# Fitting a minibinder to a Drosophila thioredoxin domain

The surface covered here is a patch of loops and helix on a thioredoxin domain-containing protein from Drosophila. It includes a tryptophan next to a pair of cysteines, a helix bearing a methionine, and a glycine-containing loop, with acidic side chains nearby. A helical minibinder of 66 residues lies across it. All structures and binding outcomes below come from computation, and none has been measured.

Target sequence: MSAYRNRLLSLMKAHRRLTSAGSSRRQPIFDVETRKDFERRVINSDRPVVVDFHASWCCPCKALAPRLENIVSEQGGKVRLARVDIDEHGELAMDYNVGSVPSLVVINKGKVVNRMVGLQTSEYIRDWLKKVMSHDEN

Starting binder: MSAEEILRLLKNGNGEQAYEYAISGYSSKESAKVIYEYYSKNPPKSEESRKKFKWFKRLYYRYFKQ

Predicted structure:
């Protein structure tokens, strides 16, 4: 009986991690839920964060997202990906001078250190991120 | 480019193409002006189109209001 209960608890914890904002702060890829969440998980991050400003109605954004997720996952946790929906967080997008979507803004130590606008190939994004990561490891 | 193309698409009833062109564009200032001015006179009716308008309205205010 205890093995069954432990298995159930593990499934409940996995479910919370997939659906709970509180349990997702250690995930390398996450959706920003509030301005406080952005401050904590992006501005105050101990590593660089790629911020993907996107919208549900933006077809190029939808094409970019899986490329970004794959490339960030390849980095072994050295960089995180924060997804910001501009329909939910329009004022935040304006604060970072986002004009069109998709826009990537890289934040390290609370400061913008790079940006990229528009849909790009996976190879272009990998090369770009390697350069960003090299400057970050200073 | 292409505020003129965005307006042509809007006037011809091709609103979705106009949005696609505007969001992919390199000149968000001109796109915001055309989209805002058109939809201020021709309010969007669908929820998705209202979201799109809301974004371009924010851009318009950023670029043209102080």
């Amino acid at each position: 009986m205890s093995a069954y209960r432990n298995r159930l608890l593990s499934l409940m914890k996995a479910h919370r991690r997939l659906t709970s904002a509180g349990s997702s702060r250690r995930q390398p890829i996450f959706d920003v839920e509030t301005r406080k969440d952005f401050e904590r998980r992006v501005i105050n991050s101990d590593r660089p964060v790629v911020v993907d400003f996107h919208a549900s109605w933006c077809c190029p954004c939808k094409a970019l997202a899986p490329r970004l997720e794959n490339i960030v996952s390849e980095q072994g946790g050295k960089v995180r990906l924060a997804r910001v929906d501009i329909d939910e967080h329009g004022e935040l997008a304006m604060d970072y001078n986002v004009g069109s979507v998709p826009s990537l803004v890289v934040i390290n130590k609370g400061k913008v250190v790079n940006r990229m606008v528009g849909l790009q190939t996976s190879e272009y994004i990998r090369d770009w991120l390697k350069k960003v990561m090299s400057h970050d490891e200073n | 480019m292409s505020a003129e193309e965005i307006l042509r698409l809007l006037k011809n009833g091709n609103g979705e193409q106009a949005y696609e062109y505007a969001i992919s564009g390199y000149s968000s200032k001109e796109s915001a002006k055309v989209i805002y001015e058109y939809y201020s006179k021709n309010p969007p009716k669908s929820e998705e189109s209202r979201k799109k308008f809301k974004w371009f309205k924010r851009l318009y205010y950023r670029y043209f209001k102080q």

The binder's fourth helix supplies most of the starting interface, helped by Ile23 on helix 2 and Ser28 on helix 3. Each candidate makes one or two substitutions in the best design so far and is compared with it.

## L59H

L59H is predicted to diminish binding sharply. The binder's Leu59, on helix 4, packs against target Met94 and Gly99, whereas the histidine variant has no reliable bound pose. A flat, polar ring is probably a poor substitute for an aliphatic group beside methionine. Leucine stays.

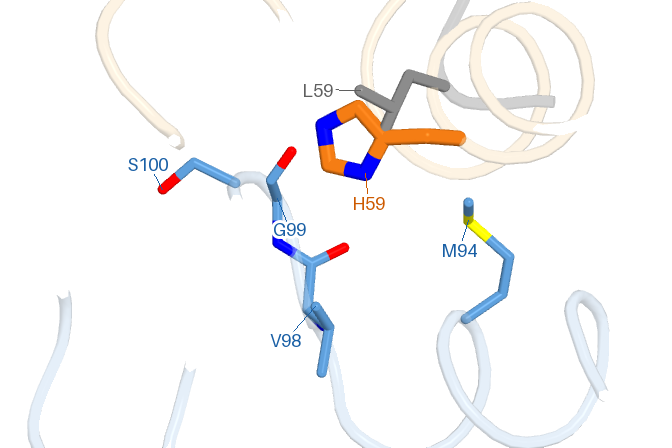
L59H near target Met94, Val98, Gly99 and Ser100, with the old side chain gray, the new one orange and target residues blue. The close-ups each come from a single predicted structure, whose polar contacts are dashed; the text counts only contacts that most of the models share.

## K51N

With K51N, the candidate is less likely to bind, by the model. Lys51 on binder helix 4 lies against target Asp87, and the complex becomes uncertain once it is replaced. Asparagine is shorter and neutral, so it may lack the reach or charge that suits this acidic neighbor. Lysine is kept.

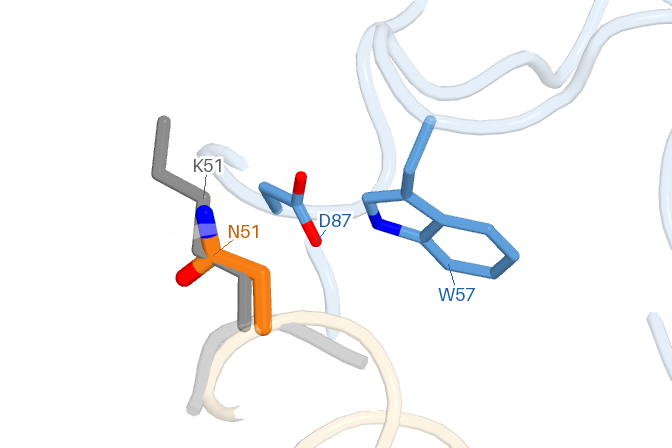
K51N beside target Trp57 and Asp87.

## L59E

L59E makes the candidate far less likely to bind, by the model. No dependable pose replaces the leucine's packing on target Met94 and Gly99. Burying a carboxylate is costly, and together with the histidine result this suggests that the site wants a nonpolar side chain. The substitution is dropped.

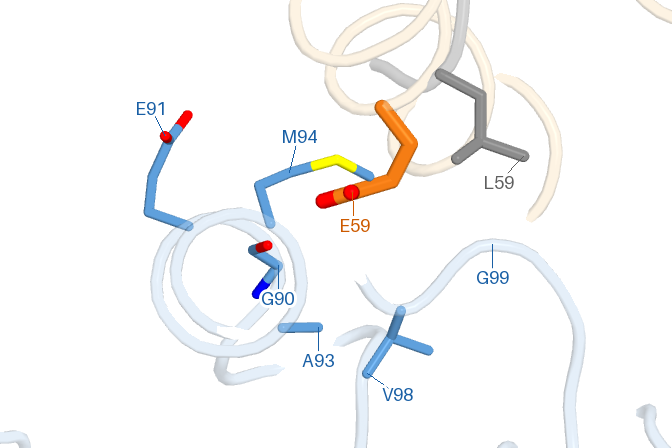
L59E with target Glu91, Ala93, Met94, Val98 and Gly99.

## W55M

A large predicted drop in binding follows W55M. The binder's Trp55 sits centrally on helix 4, touching target Trp57, Ile86, Ala93, Met94 and Val98. With methionine, the model cannot place the binder confidently. Being hydrophobic seems insufficient here, since a thin, flexible chain cannot cover the same area as an indole ring. Tryptophan remains.

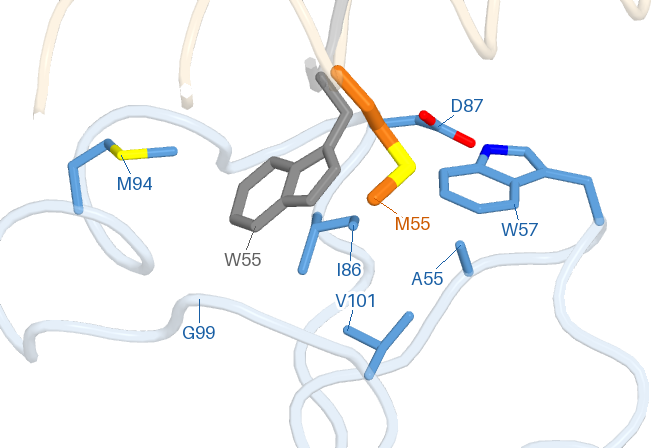
W55M among target Trp57, Ile86, Met94, Gly99 and Val101.

## E48Q and K51V

Together, E48Q and K51V are predicted to diminish binding. On binder helix 4, Glu48 rests on target Trp57 and Lys51 on target Asp87, but the new pair yields no trustworthy pose. Losing the lysine could be enough, as with K51N, although the glutamine's effect cannot be separated out. Neither is retained.

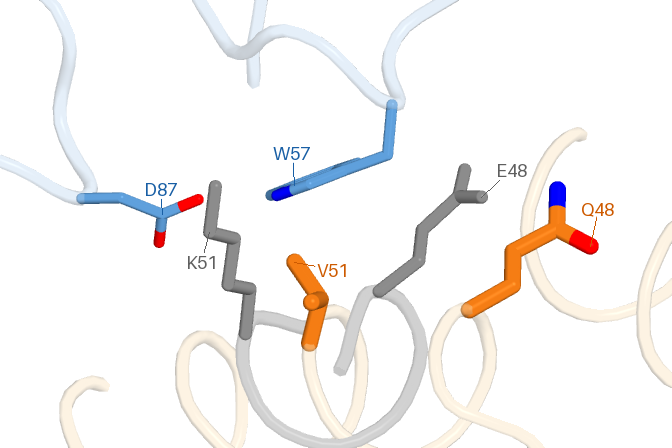
E48Q and K51V near target Trp57 and Asp87.

## R62I

The R62I candidate is much less likely to bind, by the model. Binder Arg62, further along helix 4, packs on target Met94, and isoleucine leaves the docking unresolved. Arginine offers a long nonpolar stem and a charged tip, and a short, branched residue may be unable to stand in for that combination. Arginine stays.

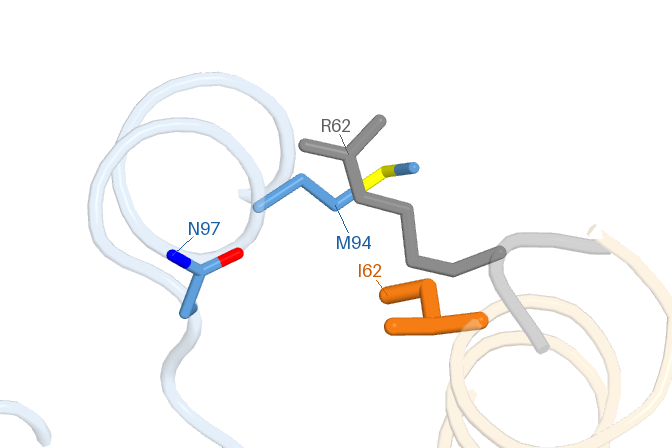
R62I next to target Met94 and Asn97.

## F56L

F56L is predicted to diminish binding greatly. Phe56 on binder helix 4 only grazes target Trp57, yet the leucine variant has no convincing pose. So faint a contact does not explain the result, though the ring might support the binder's own fold. Phenylalanine is kept.

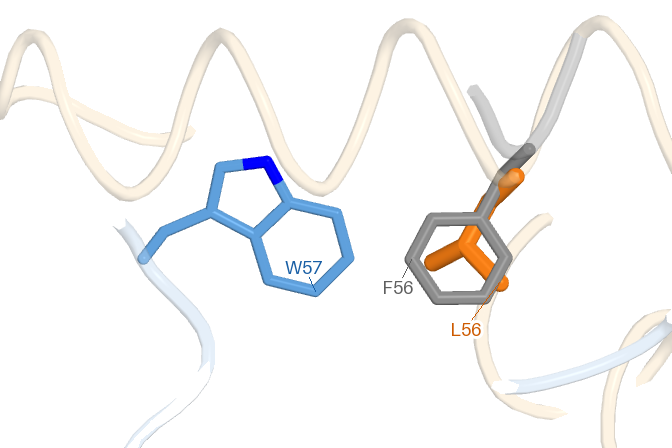
F56L near target Trp57.

## S28A and R58Y

Combining S28A with R58Y leaves the candidate far less likely to bind, by the model. Binder Ser28 touches target Gly99, while Arg58 on helix 4 packs on target Gly90 and Met94 and forms a salt bridge with Glu91. The variant's placement is uncertain. A rigid, neutral tyrosine may fit poorly, but the lost serine hydroxyl could also matter. Both are discarded.

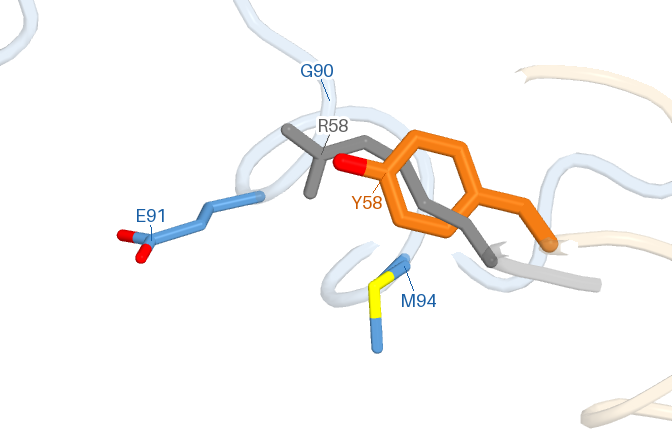
R58Y beside target Gly90, Glu91 and Met94.

## G25N

G25N is predicted to boost binding. Gly25 on binder helix 2 just brushes target Ser100, and asparagine makes no consistent target contact, so direct contacts do not account for the gain. Replacing a flexible glycine may steady the local backbone. This candidate becomes the best design so far.

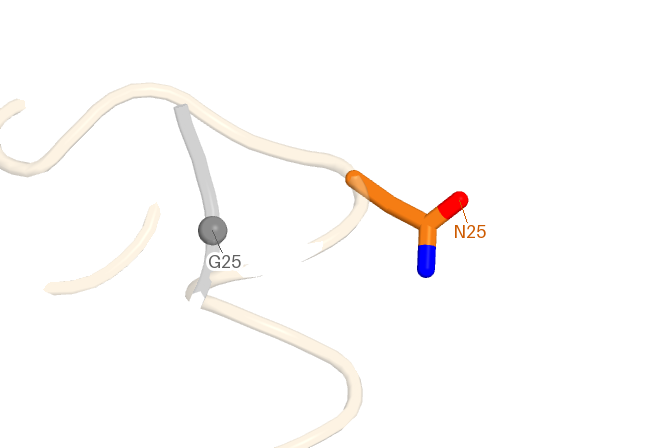
G25N, with no target residue close enough to be drawn.

## R58K

R58K leaves predicted binding about the same. In the best design so far, binder Arg58 packs on target Gly90 and Met94 but no longer shows the salt bridge to Glu91. Lysine keeps the packing and makes that bridge, without a net benefit. Exposed ion pairs often add little because water competes for both charges, which may apply here. Arginine stays.

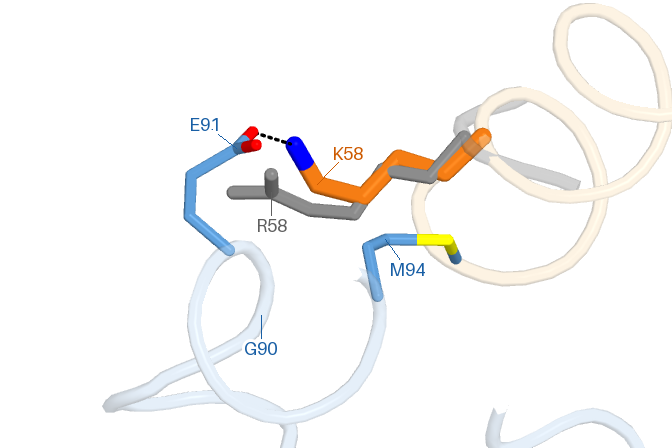
R58K with target Gly90, Glu91 and Met94.

## W55V and R58N

Predicted binding falls steeply with W55V and R58N. Besides its broad packing, binder Trp55 now has a hydrogen bond to the backbone of target Gly99, while Arg58 covers target Gly90 and Met94. With both shortened, no credible pose emerges. The loss of tryptophan is a plausible cause given W55M, but asparagine may contribute. Neither goes forward.

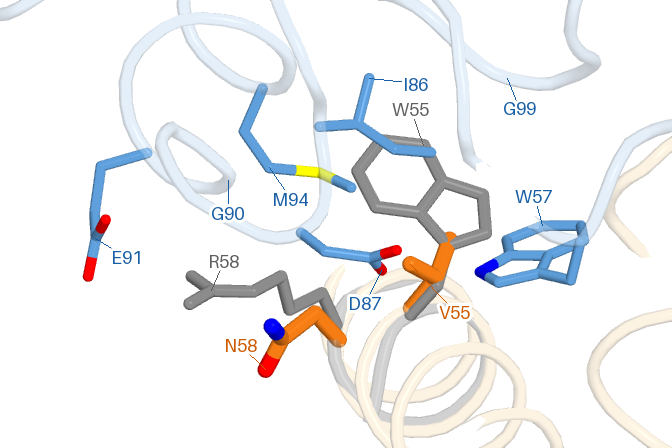
W55V and R58N facing target Trp57, Ile86, Gly90, Glu91, Met94 and Gly99.

## G13M and K52A

The G13M and K52A candidate is about as likely to bind as the best design so far, by the model. Binder position 13 lies in a loop and makes no lasting target contact as either residue. On helix 4, alanine packs on target Trp57 just as Lys52 does, hinting that the lysine's charge is dispensable. The pair is not adopted.

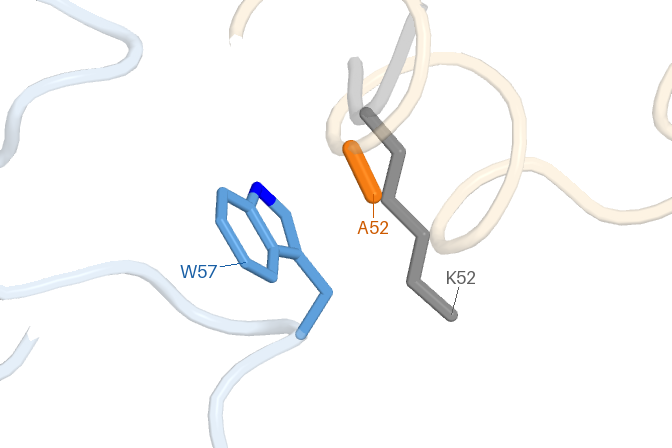
K52A against target Trp57.

## E16Q and L59I

Paired, E16Q and L59I are predicted to boost binding. On binder helix 2, Glu16 hardly reaches target Cys59, whereas glutamine packs against it, perhaps because a neutral amide sheds water more easily. Binder Ile59 preserves the leucine's contacts with target Met94 and Gly99. Elsewhere, binder Glu20 gains packing on target Pro60, and Ile23 on target Ser100. The substitutions cannot be credited separately here, and both enter the best design so far.

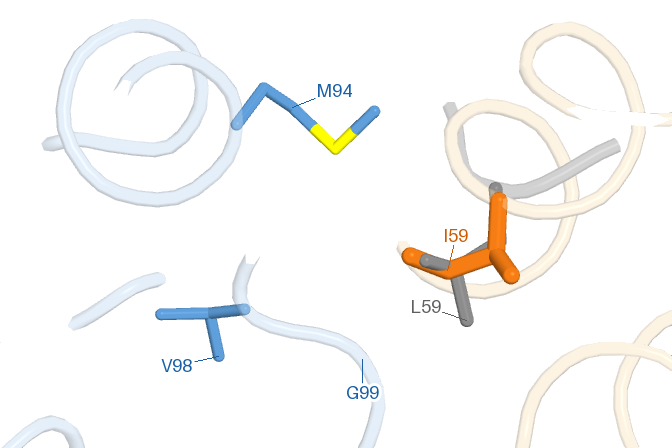
L59I beside target Met94, Val98 and Gly99.

## R62Q

R62Q is predicted to diminish binding severely. At this stage, binder Arg62 packs on target Met94 and Asn97 and hydrogen-bonds to the backbone of Val98. Glutamine gives no well-defined complex. Since both a nonpolar and a neutral polar replacement fare badly, arginine's length and charged, hydrogen-donating tip probably matter. It is retained.

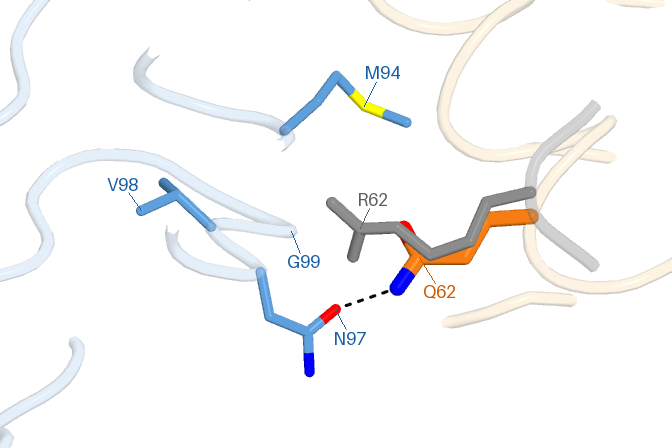
R62Q near target Met94, Asn97, Val98 and Gly99.

## E20F and I23M

With E20F and I23M on helix 2, the candidate is far less likely to bind, by the model. Binder Phe20 keeps the contact with target Pro60, and Met23 adds target Trp57 to its Ser100 contact. However, binder Gln16 loses target Cys59, and binder Tyr19 loses both its packing on target Trp57 and its hydrogen bond to the Val101 backbone. The new side chains may displace the helix, trading away more than they add. Both are set aside.

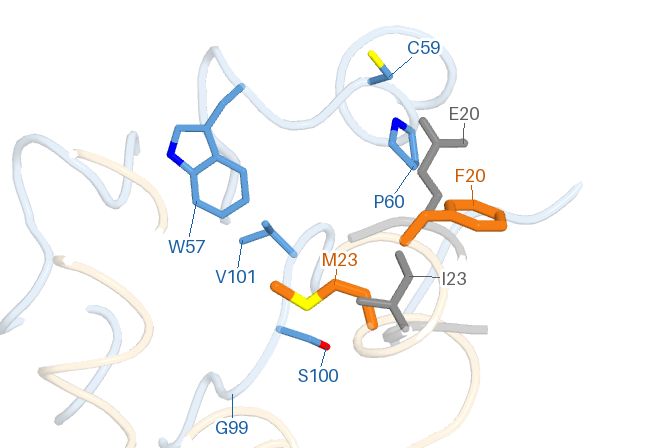
E20F and I23M with target Trp57, Cys59, Pro60, Ser100 and Val101.

## K52I

K52I is predicted to boost binding substantially. Binder position 52 still packs on target Trp57, but now presents a branched hydrocarbon to the ring. The neutral result with alanine, obtained alongside G13M, suggests that nonpolar bulk matters more than simply removing the charge.

Nearby, binder Gln16 gains target Trp57 and Tyr19 gains packing on target Val101. Binder Ile23 releases target Ser100, and binder Trp55 loses its hydrogen bond to target Gly99, a cost the new packing apparently outweighs. This is now the best design so far.

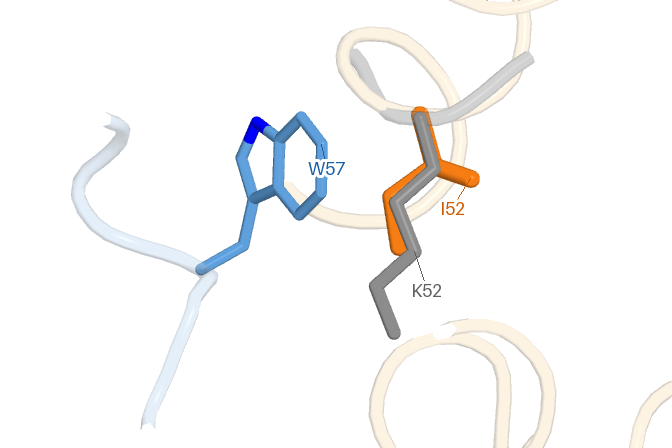
K52I against target Trp57.

## I59L

I59L makes no appreciable difference to predicted binding. Either residue on the binder packs on target Met94 and Gly99, so the site seems to accept both aliphatic shapes. This hints that E16Q drove the earlier paired gain, although K52I has since changed the setting. Isoleucine stays.

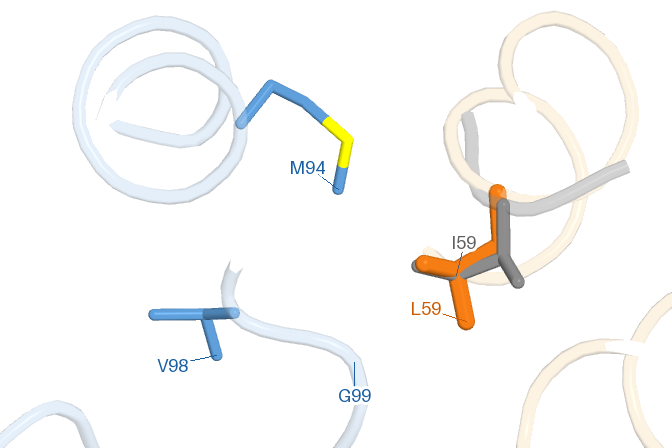
I59L beside target Met94, Val98 and Gly99.

## The resulting design

The best design overall carries E16Q, G25N, K52I and L59I. By the model, it is far more likely to bind than the starting binder, and its interface is confidently predicted.

Final binder: MSAEEILRLLKNGNGQQAYEYAISNYSSKESAKVIYEYYSKNPPKSEESRKIFKWFKRIYYRYFKQ

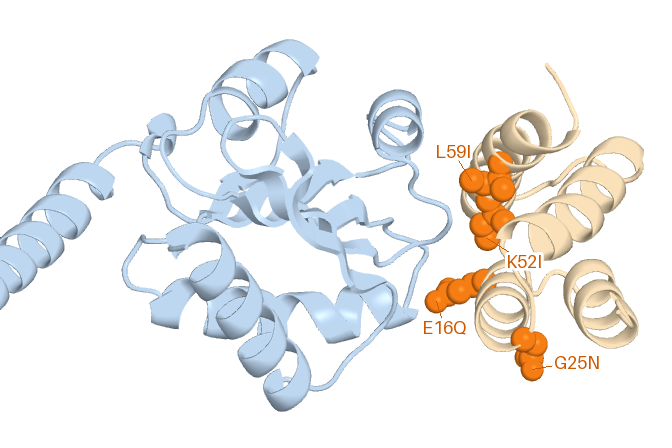
The final complex, with the target pale blue, the binder pale orange and side chains that differ from the start as orange spheres.

## What this target wants from a binder

The predictions favor close packing around target Trp57, which binder Gln16, Tyr19, Glu48, Lys51, Ile52 and Trp55 surround. On the binder, they favor a branched hydrophobic residue at 52, tryptophan at 55, and leucine or isoleucine at 59 against target Met94 and Gly99.

Long, basic binder side chains are favored around this center: lysine at 51 near target Asp87, arginine or lysine at 58 over target Gly90 and Met94, and arginine at 62 reaching the target Val98 backbone. Binder Tyr19 provides another backbone hydrogen bond, to target Val101. Phe56 and Asn25 are also preferred in the binder, despite little or no target contact.

The predictions argue against polar or charged residues at binder position 59, smaller ones at 55 or 56, and shorter, neutral ones at 51 or 62. They also caution against reshaping positions 20 and 23 together, where an added contact comes at the expense of Tyr19's hold on the target.